Interviewer: The target is a bacterial thioredoxin-like fold domain-containing protein.

Its sequence is: MKIQVLGMGCAKCHSLEANVREAVAKMGISAEIEPVKDLQKIVGMGVMATPAIAIDGKVVSSGRMLSPSQIMELIKQNQQ

The starting nanobody, numbered sequentially along its chain, is: EVQLVESGGGLVKPGGSLRLSCAASGFPVSTRIMAWFRQAPGKEREFVSAIDRGGSTIYVDSVKGRFTISRDNAKNSLYLQMNSLRAEDTAVYYCAAMRIYYDTGDFYWYWGQGTLVTVSS

A model of the two together, with the target as the first chain:
């Protein structure tokens, strides 16, 4: 599973990345976590607002700060 | 004040062509990343194409080779040339301009009102 945190390095982007790492750790899953800061790549993925989360290349959250619990739920919905 | 006004939508038969226009005011189109999105009935708004400040273009796979994004800096306008149209291209098409909040690094899109494209026999 690959989880991308999409944003241009803002404070919200760093906080969201930390929450993703916490959620993955609490779930005990194996996931690659990649911060994506390149604006052309972010736009090409169809992001409507930052910060955003993509799971296996699919944008699943955009323009939202999510708690670790909310991210755990999002991961559960997108497993497999 | 940023304003985006789309035009050129309409009813077209499969295999046909349409050219969408987006007149921008409040900013030069050359200074922002500009994009087209679309929203089919009952579906979420999805990315179609973008053009960056340097003129580099990006397309979603389903429209590559059929759609062409362009801009005219003198007319301050964005265009989408849509060829070989299919029923699945039926949607409201939105012009979008990126707004970057440099103090936070966040971005959002400004949206136009949309123009309807219907591809039907």
């Amino acid at each position: 599973m690959k989880i991308q945190v999409l944003g241009m390095g803002c404070a919200k982007c760093h906080s969201l990345e930390a929450n993703v790492r916490e959620a993955v750790a609490k779930m005990g899953i194996s996931a690659e976590i990649e911060p994506v800061k390149d604006l052309q790549k972010i736009v090409g993925m169809g992001v409507m607002a930052t910060p955003a989360i993509a799971i296996d290349g699919k944008v699943v959250s955009s323009g939202r700060m999510l708690s670790p619990s909310q991210i755990m739920e999002l991961i559960k919905q997108n497993q497999q | 004040e940023v304003q985006l006004v789309e035009s050129g939508g309409g009813l077209v038969k499969p295999g046909g062509s349409l050219r969408l226009s987006c007149a921008a005011s409040g900013f030069p189109v050359s200074t922002r990343i500009m994009a087209w999105f679309r929203q089919a009935p009952g579906k979420e708004r999805e990315f179609v194409s973008a053009i960056d400040r340097g003129g580099s273009t990006i397309y979603v796979d389903s429209v590559k080779g059929r759609f062409t994004i362009s801009r005219d800096n003198a007319k301050n306008s964005l265009y989408l040339q849509m060829n070989s149209l299919r029923a699945e291209d039926t949607a409201v098409y939105y012009c979008a301009a990126m707004r970057i909040y440099y103090d936070t690094g966040d971005f959002y899109w400004y949206w136009g009102q949309g123009t309807l494209v219907t591809v039907s026999s």

Designer: The structures and binding effects, however plausible, are computed rather than measured.

Interviewer: Tell me whether Met98Ile with Gly105Asn, both in the binder's CDR3, affects binding.

Designer: It seems to: predicted binding improves, and this variant becomes the incumbent. Ile98 rests on target Leu39, as methionine did. Asn105 packs against target Met8 and Cys10, which glycine only grazed, and binder Ile33 gains target Val43. Fuller packing may help, but neither substitution can take sole credit.

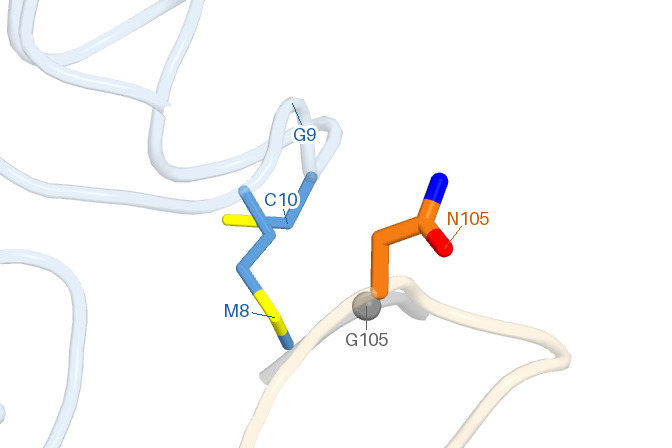
Gly105Asn beside target Met8, Gly9 and Cys10, with the old side chain gray, the new one orange and the target's residues blue. Dashes in these pictures mark polar contacts in a single prediction; a bond that most other predictions lack is treated as absent in the text.

Interviewer: Does Phe107Ile, in CDR3, do anything to binding at all?

Designer: Yes, it is predicted to strengthen it, so it carries forward. Isoleucine loses target Val47 but retains Met8, Leu39, Ile42 and Thr50, adding backbone hydrogen bonds with Thr50. Binder Ile100 reaches target Met8 and Leu39, and binder Asn105 bonds to the Met8 backbone, though packing against target Cys10 goes. The smaller side chain may let this loop settle differently.

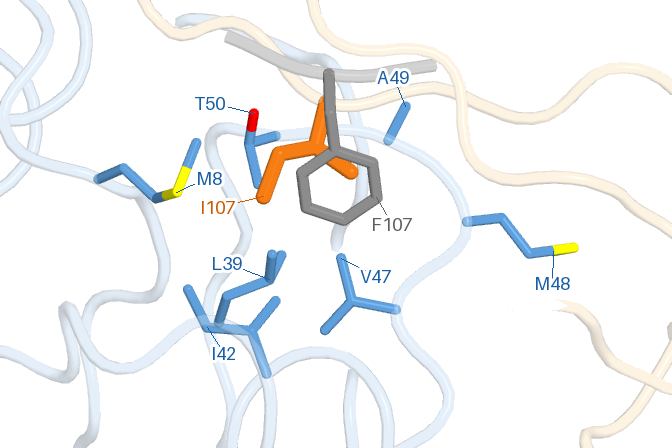
Phe107Ile among target Met8, Leu39, Ile42, Val47 and Thr50.

Interviewer: What happens to binding in the Ile33Thr variant?

Designer: It is expected to stay put, and the incumbent stands. In CDR1, the smaller, more polar threonine keeps target Val43 but loses Leu39, while binder Ile100 leaves target Met8. Those contacts appear dispensable here.

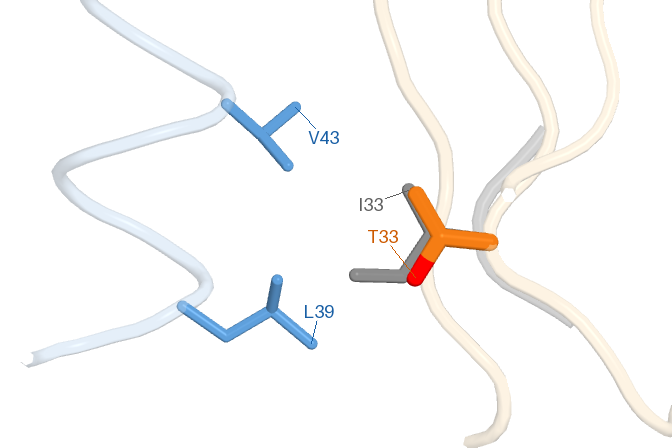
Ile33Thr beside target Leu39 and Val43.

Interviewer: Would a variant with Ile58Val and Tyr108Asp bind more weakly than the incumbent, or more strongly?

Designer: More strongly, the predictions say, and both are kept. Val58 in CDR2 still meets target Gly44, and Asp108 in CDR3 still meets target Ala49. Binder Ile100 loses its packing and Asn105 its hydrogen bond, so the contacts don't explain the gain.

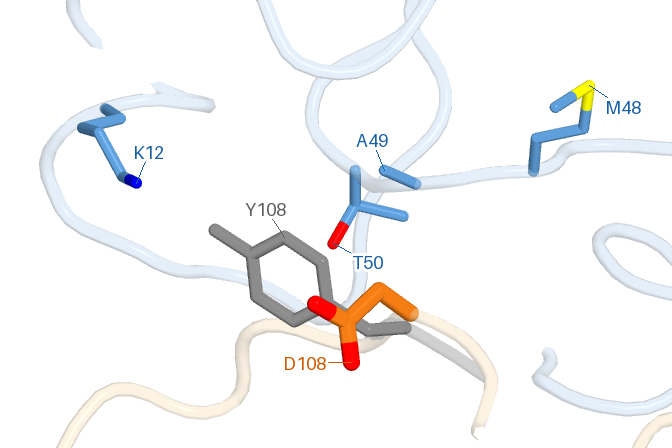
Tyr108Asp near target Lys12, Met48, Ala49 and Thr50.

Interviewer: Suppose Ile33Leu and Ile107Tyr are introduced into the binder. What happens?

Designer: Modelled binding weakens, so neither stays. Leu33 loses target Leu39. Tyr107 reaches target Met8 and Met48 but trades the backbone bonds with Thr50 for a bond to the Val47 backbone. Binder Asp106 also loses its salt bridge to target Lys12. Accommodating the hydroxyl may shift the loop, though either substitution could be responsible.

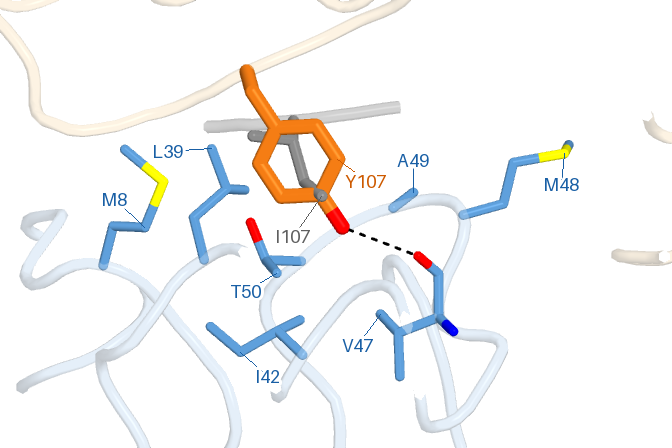
Ile107Tyr among target Met8, Leu39, Val47, Met48 and Thr50.

Interviewer: Tell me whether Asp106Asn with Ile107Val affects binding.

Designer: It seems to: predicted binding weakens greatly, and both are dropped. Asparagine removes the charge that pairs with target Lys12, and valine shortens the side chain lying against target Leu39 and Thr50. Either might matter, but the variant cannot be placed reliably on the target, so its contacts are unknown.

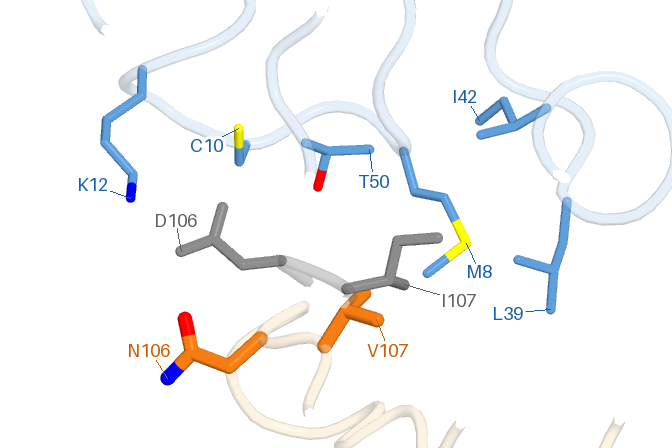
Asp106Asn and Ile107Val laid onto the incumbent's pose, near target Met8, Lys12, Leu39 and Thr50.

Interviewer: Does Thr104Ile, in CDR3, do anything to binding?

Designer: Yes, it is predicted to weaken it sharply, so threonine stays. Both residues only brush target Cys10, yet binder Asp106 loses its salt bridge and binder Asp108 leaves target Ala49. Replacing a small polar residue with a hydrophobic one may disturb the loop's shape.

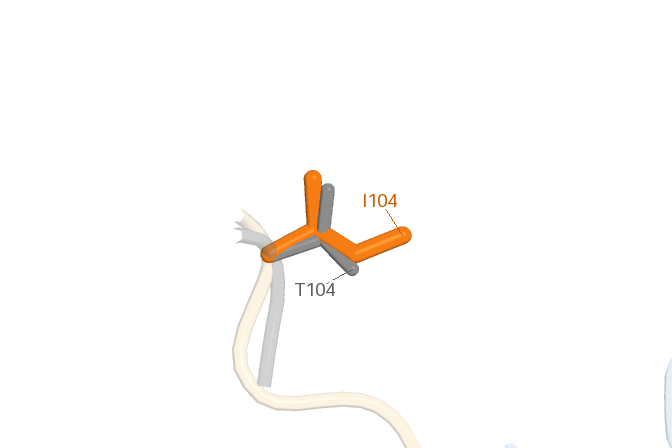
Thr104Ile, with no target residue near enough to be drawn.

Interviewer: What happens to binding with Asn105Tyr and Asp106Tyr together?

Designer: It is expected to fall a long way, and the incumbent holds. Tyr105 keeps the contact with target Met8, while Tyr106 lies against target Cys10 and Lys12 without a salt bridge. A neutral ring may be a poor replacement for the charge pair, although the added bulk at 105 could also hurt.

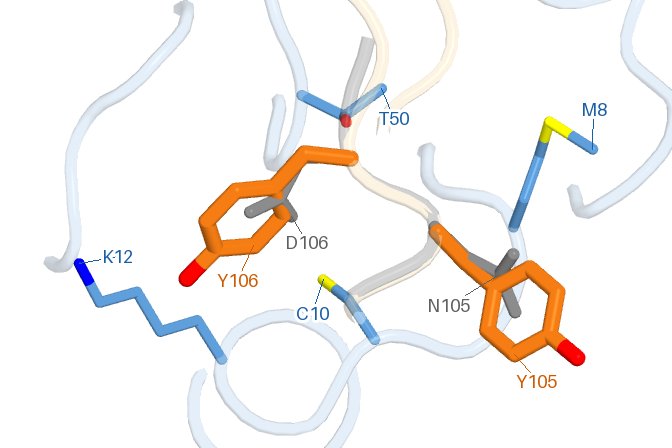
Asn105Tyr and Asp106Tyr near target Met8, Cys10, Lys12 and Thr50.

Interviewer: Would the Asp108Leu variant bind more weakly than the incumbent, or more strongly?

Designer: Far more weakly, by prediction, so aspartate remains. Leucine touches target Ala49 just as aspartate does, so the contacts offer no explanation. Perhaps the negative charge suits the surroundings, which include target Lys12.

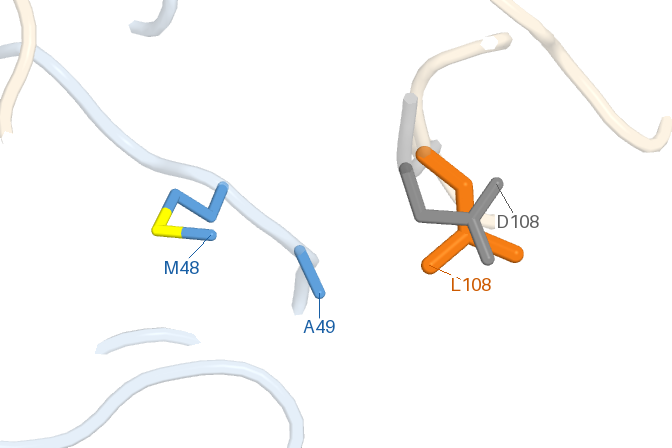
Asp108Leu beside target Met48 and Ala49.

Interviewer: Suppose the binder takes Thr104Asp and Asn105Gly. What happens?

Designer: Computed binding drops steeply, and neither is kept. No dependable bound arrangement emerges. Glycine removes the side chain resting on target Met8 and may loosen the loop, while aspartate adds a charge close to binder Asp106. Their effects can't be separated.

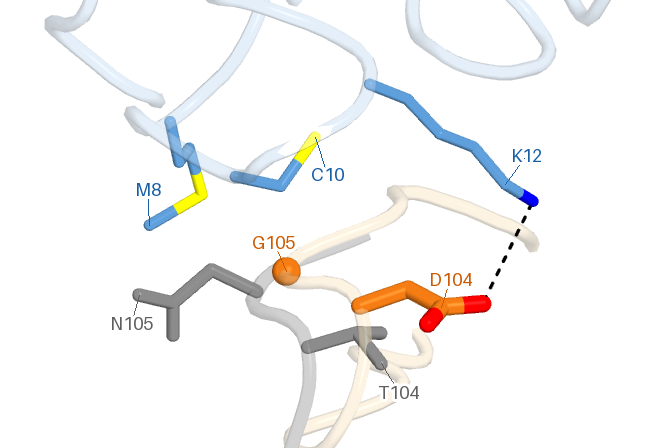
Thr104Asp and Asn105Gly with target Met8, Cys10 and Lys12.

Interviewer: Tell me whether Thr104Leu affects binding.

Designer: It seems to: predicted binding is much weaker, so Thr104 stays. Leucine likewise just skims target Cys10, and binder Asp52 even gains packing against target Gln40, leaving the loss unexplained. With isoleucine also faring badly, threonine's small size or hydroxyl may support the loop itself.

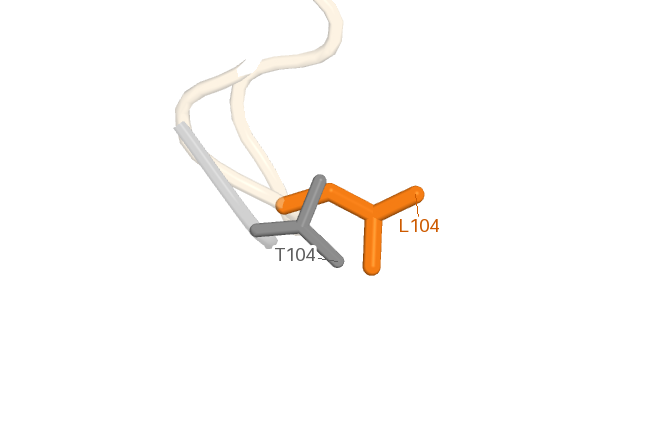
Thr104Leu, with no target residue close enough to show.

Interviewer: Does Ile107Phe, restoring the starting residue, do anything to binding?

Designer: Yes, it strengthens it in the predictions, giving a new incumbent. Isoleucine by now packs only against target Leu39 and Thr50. The ring adds target Met8, Ile42, Val43 and Val47 and preserves the Thr50 backbone bonds, while binder Asn105 regains its bond to Met8. The opposite swap was favored before binder positions 58 and 108 changed, so the best fit for this hydrophobic patch apparently depends on the surrounding sequence.

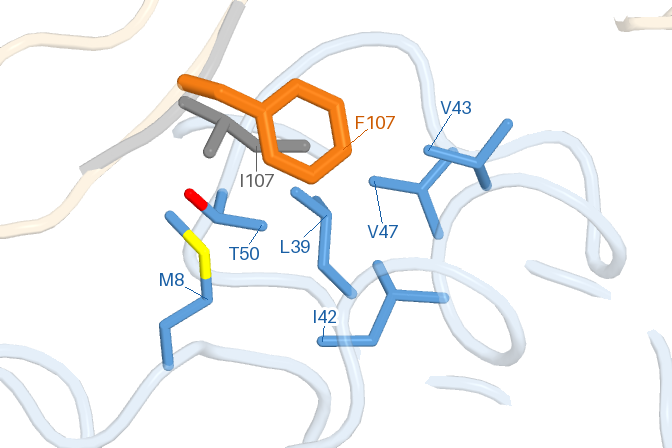
Ile107Phe among target Met8, Leu39, Ile42, Val43, Val47 and Thr50.

Interviewer: What happens to binding in the Asp108Ser variant?

Designer: It is predicted to go down substantially, so aspartate is retained. Serine loses target Ala49 and finds no lasting partner. Binder Asn105 loses its bond to target Met8, and binder Phe107 its backbone bonds with target Thr50. That suggests aspartate helps keep this stretch of CDR3 aligned.

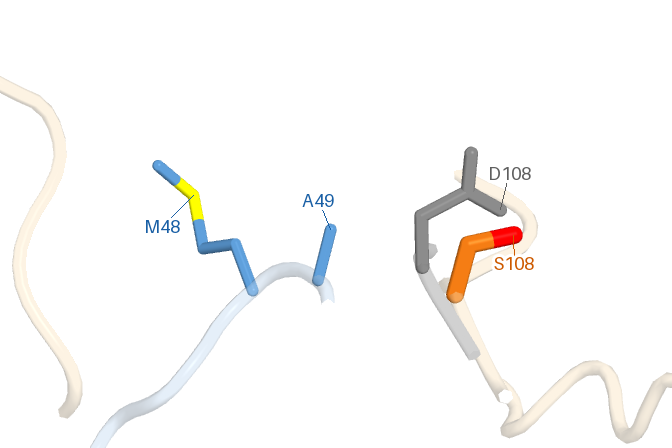
Asp108Ser beside target Met48 and Ala49.

Interviewer: Would Asp52Tyr, in CDR2, make binding weaker or stronger?

Designer: Stronger, as modelled, and it carries forward. Aspartate offers just a hydrogen bond to target Gln40. Tyrosine bonds to that residue's backbone and packs against both Gln40 and Val43. A ring tipped with a hydroxyl plausibly suits this partly polar edge of the hydrophobic patch.

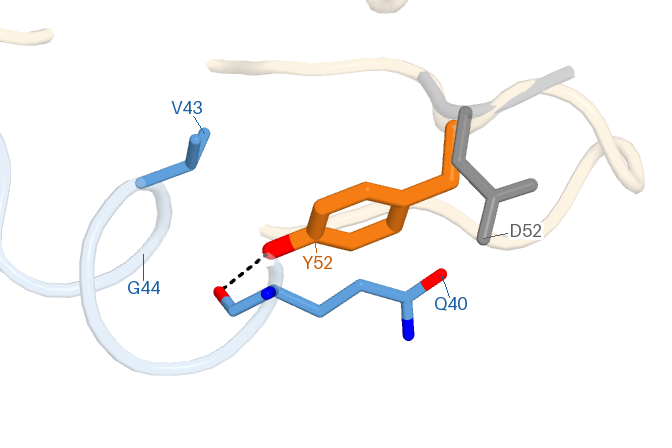
Asp52Tyr beside target Gln40, Val43 and Gly44.

Interviewer: Suppose Tyr52Trp and Phe107Ile are introduced together. What happens?

Designer: Binding is expected to weaken severely, so the incumbent stands. Trp52 keeps the packing but lacks the bond to target Gln40. Ile107 holds target Leu39 and Thr50 while giving up Met8, Ile42, Val43 and Val47, and binder Val58 leaves target Gly44. Both sites may contribute.

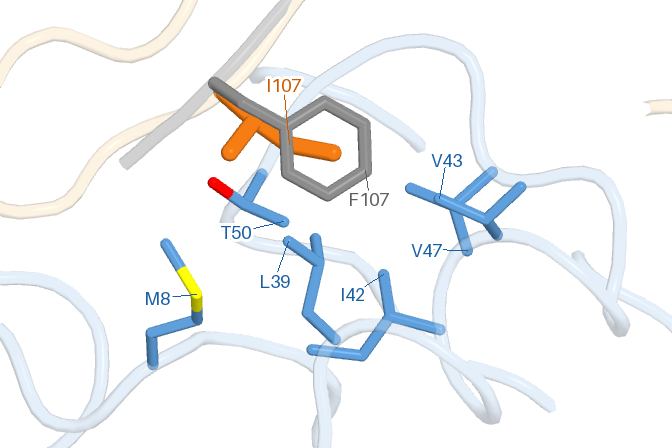
Phe107Ile amid target Met8, Leu39, Ile42, Val43, Val47 and Thr50.

Interviewer: Tell me whether Tyr52Trp alone affects binding.

Designer: It seems to: predicted binding weakens, and tyrosine stays. Tryptophan covers target Gln40 and Val43 without the hydrogen bond, and its bulk may be why binder Ile33 and Val58 lose target Val43 and Gly44, respectively. The drop is smaller than with the pair, implying that Phe107Ile adds its own cost there.

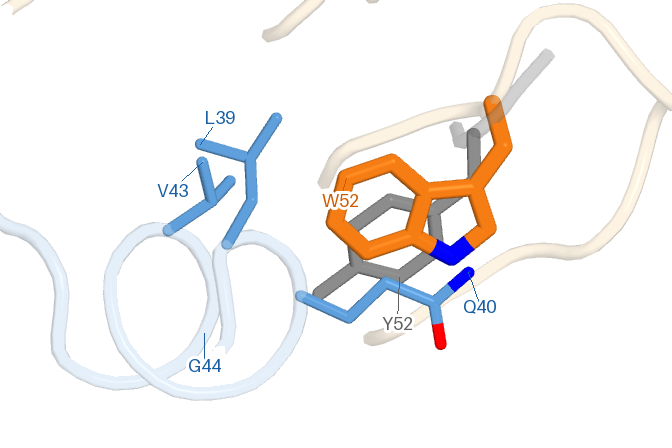
Tyr52Trp beside target Leu39, Gln40, Val43 and Gly44.

Interviewer: Which design comes out best overall?

Designer: The one carrying Asp52Tyr, Ile58Val, Met98Ile, Gly105Asn and Tyr108Asp. It is predicted to bind far better than the start, with a confidently modelled interface.

Its sequence is: EVQLVESGGGLVKPGGSLRLSCAASGFPVSTRIMAWFRQAPGKEREFVSAIYRGGSTVYVDSVKGRFTISRDNAKNSLYLQMNSLRAEDTAVYYCAAIRIYYDTNDFDWYWGQGTLVTVSS

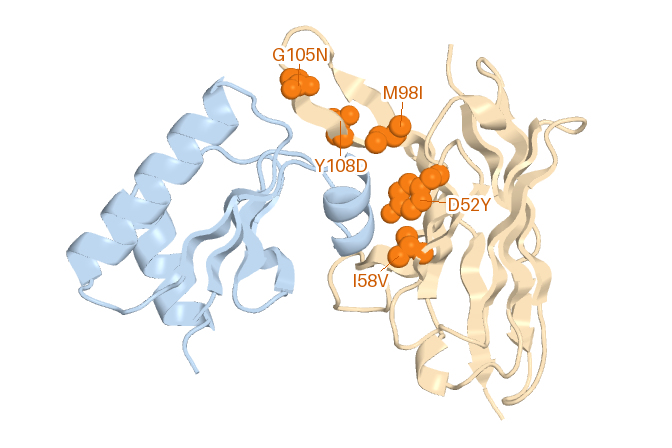
The whole final complex, with the target pale blue, the binder pale orange and side chains that differ from the start as orange spheres.

Interviewer: What does this target want from a binder?

Designer: The predictions favor a hydrophobic center with specific polar contacts around it. Binder position 107, best as phenylalanine in the final setting, covers target Met8, Leu39, Ile42, Val43 and Val47 while its backbone pairs with Thr50. Binder Phe37, Arg45, Trp109 and Trp111, all left unvaried, surround target Met48. Aliphatic residues at binder positions 33, 58 and 98 meet the target helix spanning Leu39 to Gly44, though 33 tolerates threonine.

Around that center, they favor binder Tyr52 bonding to target Gln40, Asn105 bonding to target Met8, Asp106 pairing with target Lys12, and Asp108 against target Ala49. They disfavor isoleucine or leucine at binder position 104, leucine or serine at 108, and tryptophan at 52. Variants that give up the Lys12 salt bridge also fare poorly, although its own contribution is never isolated.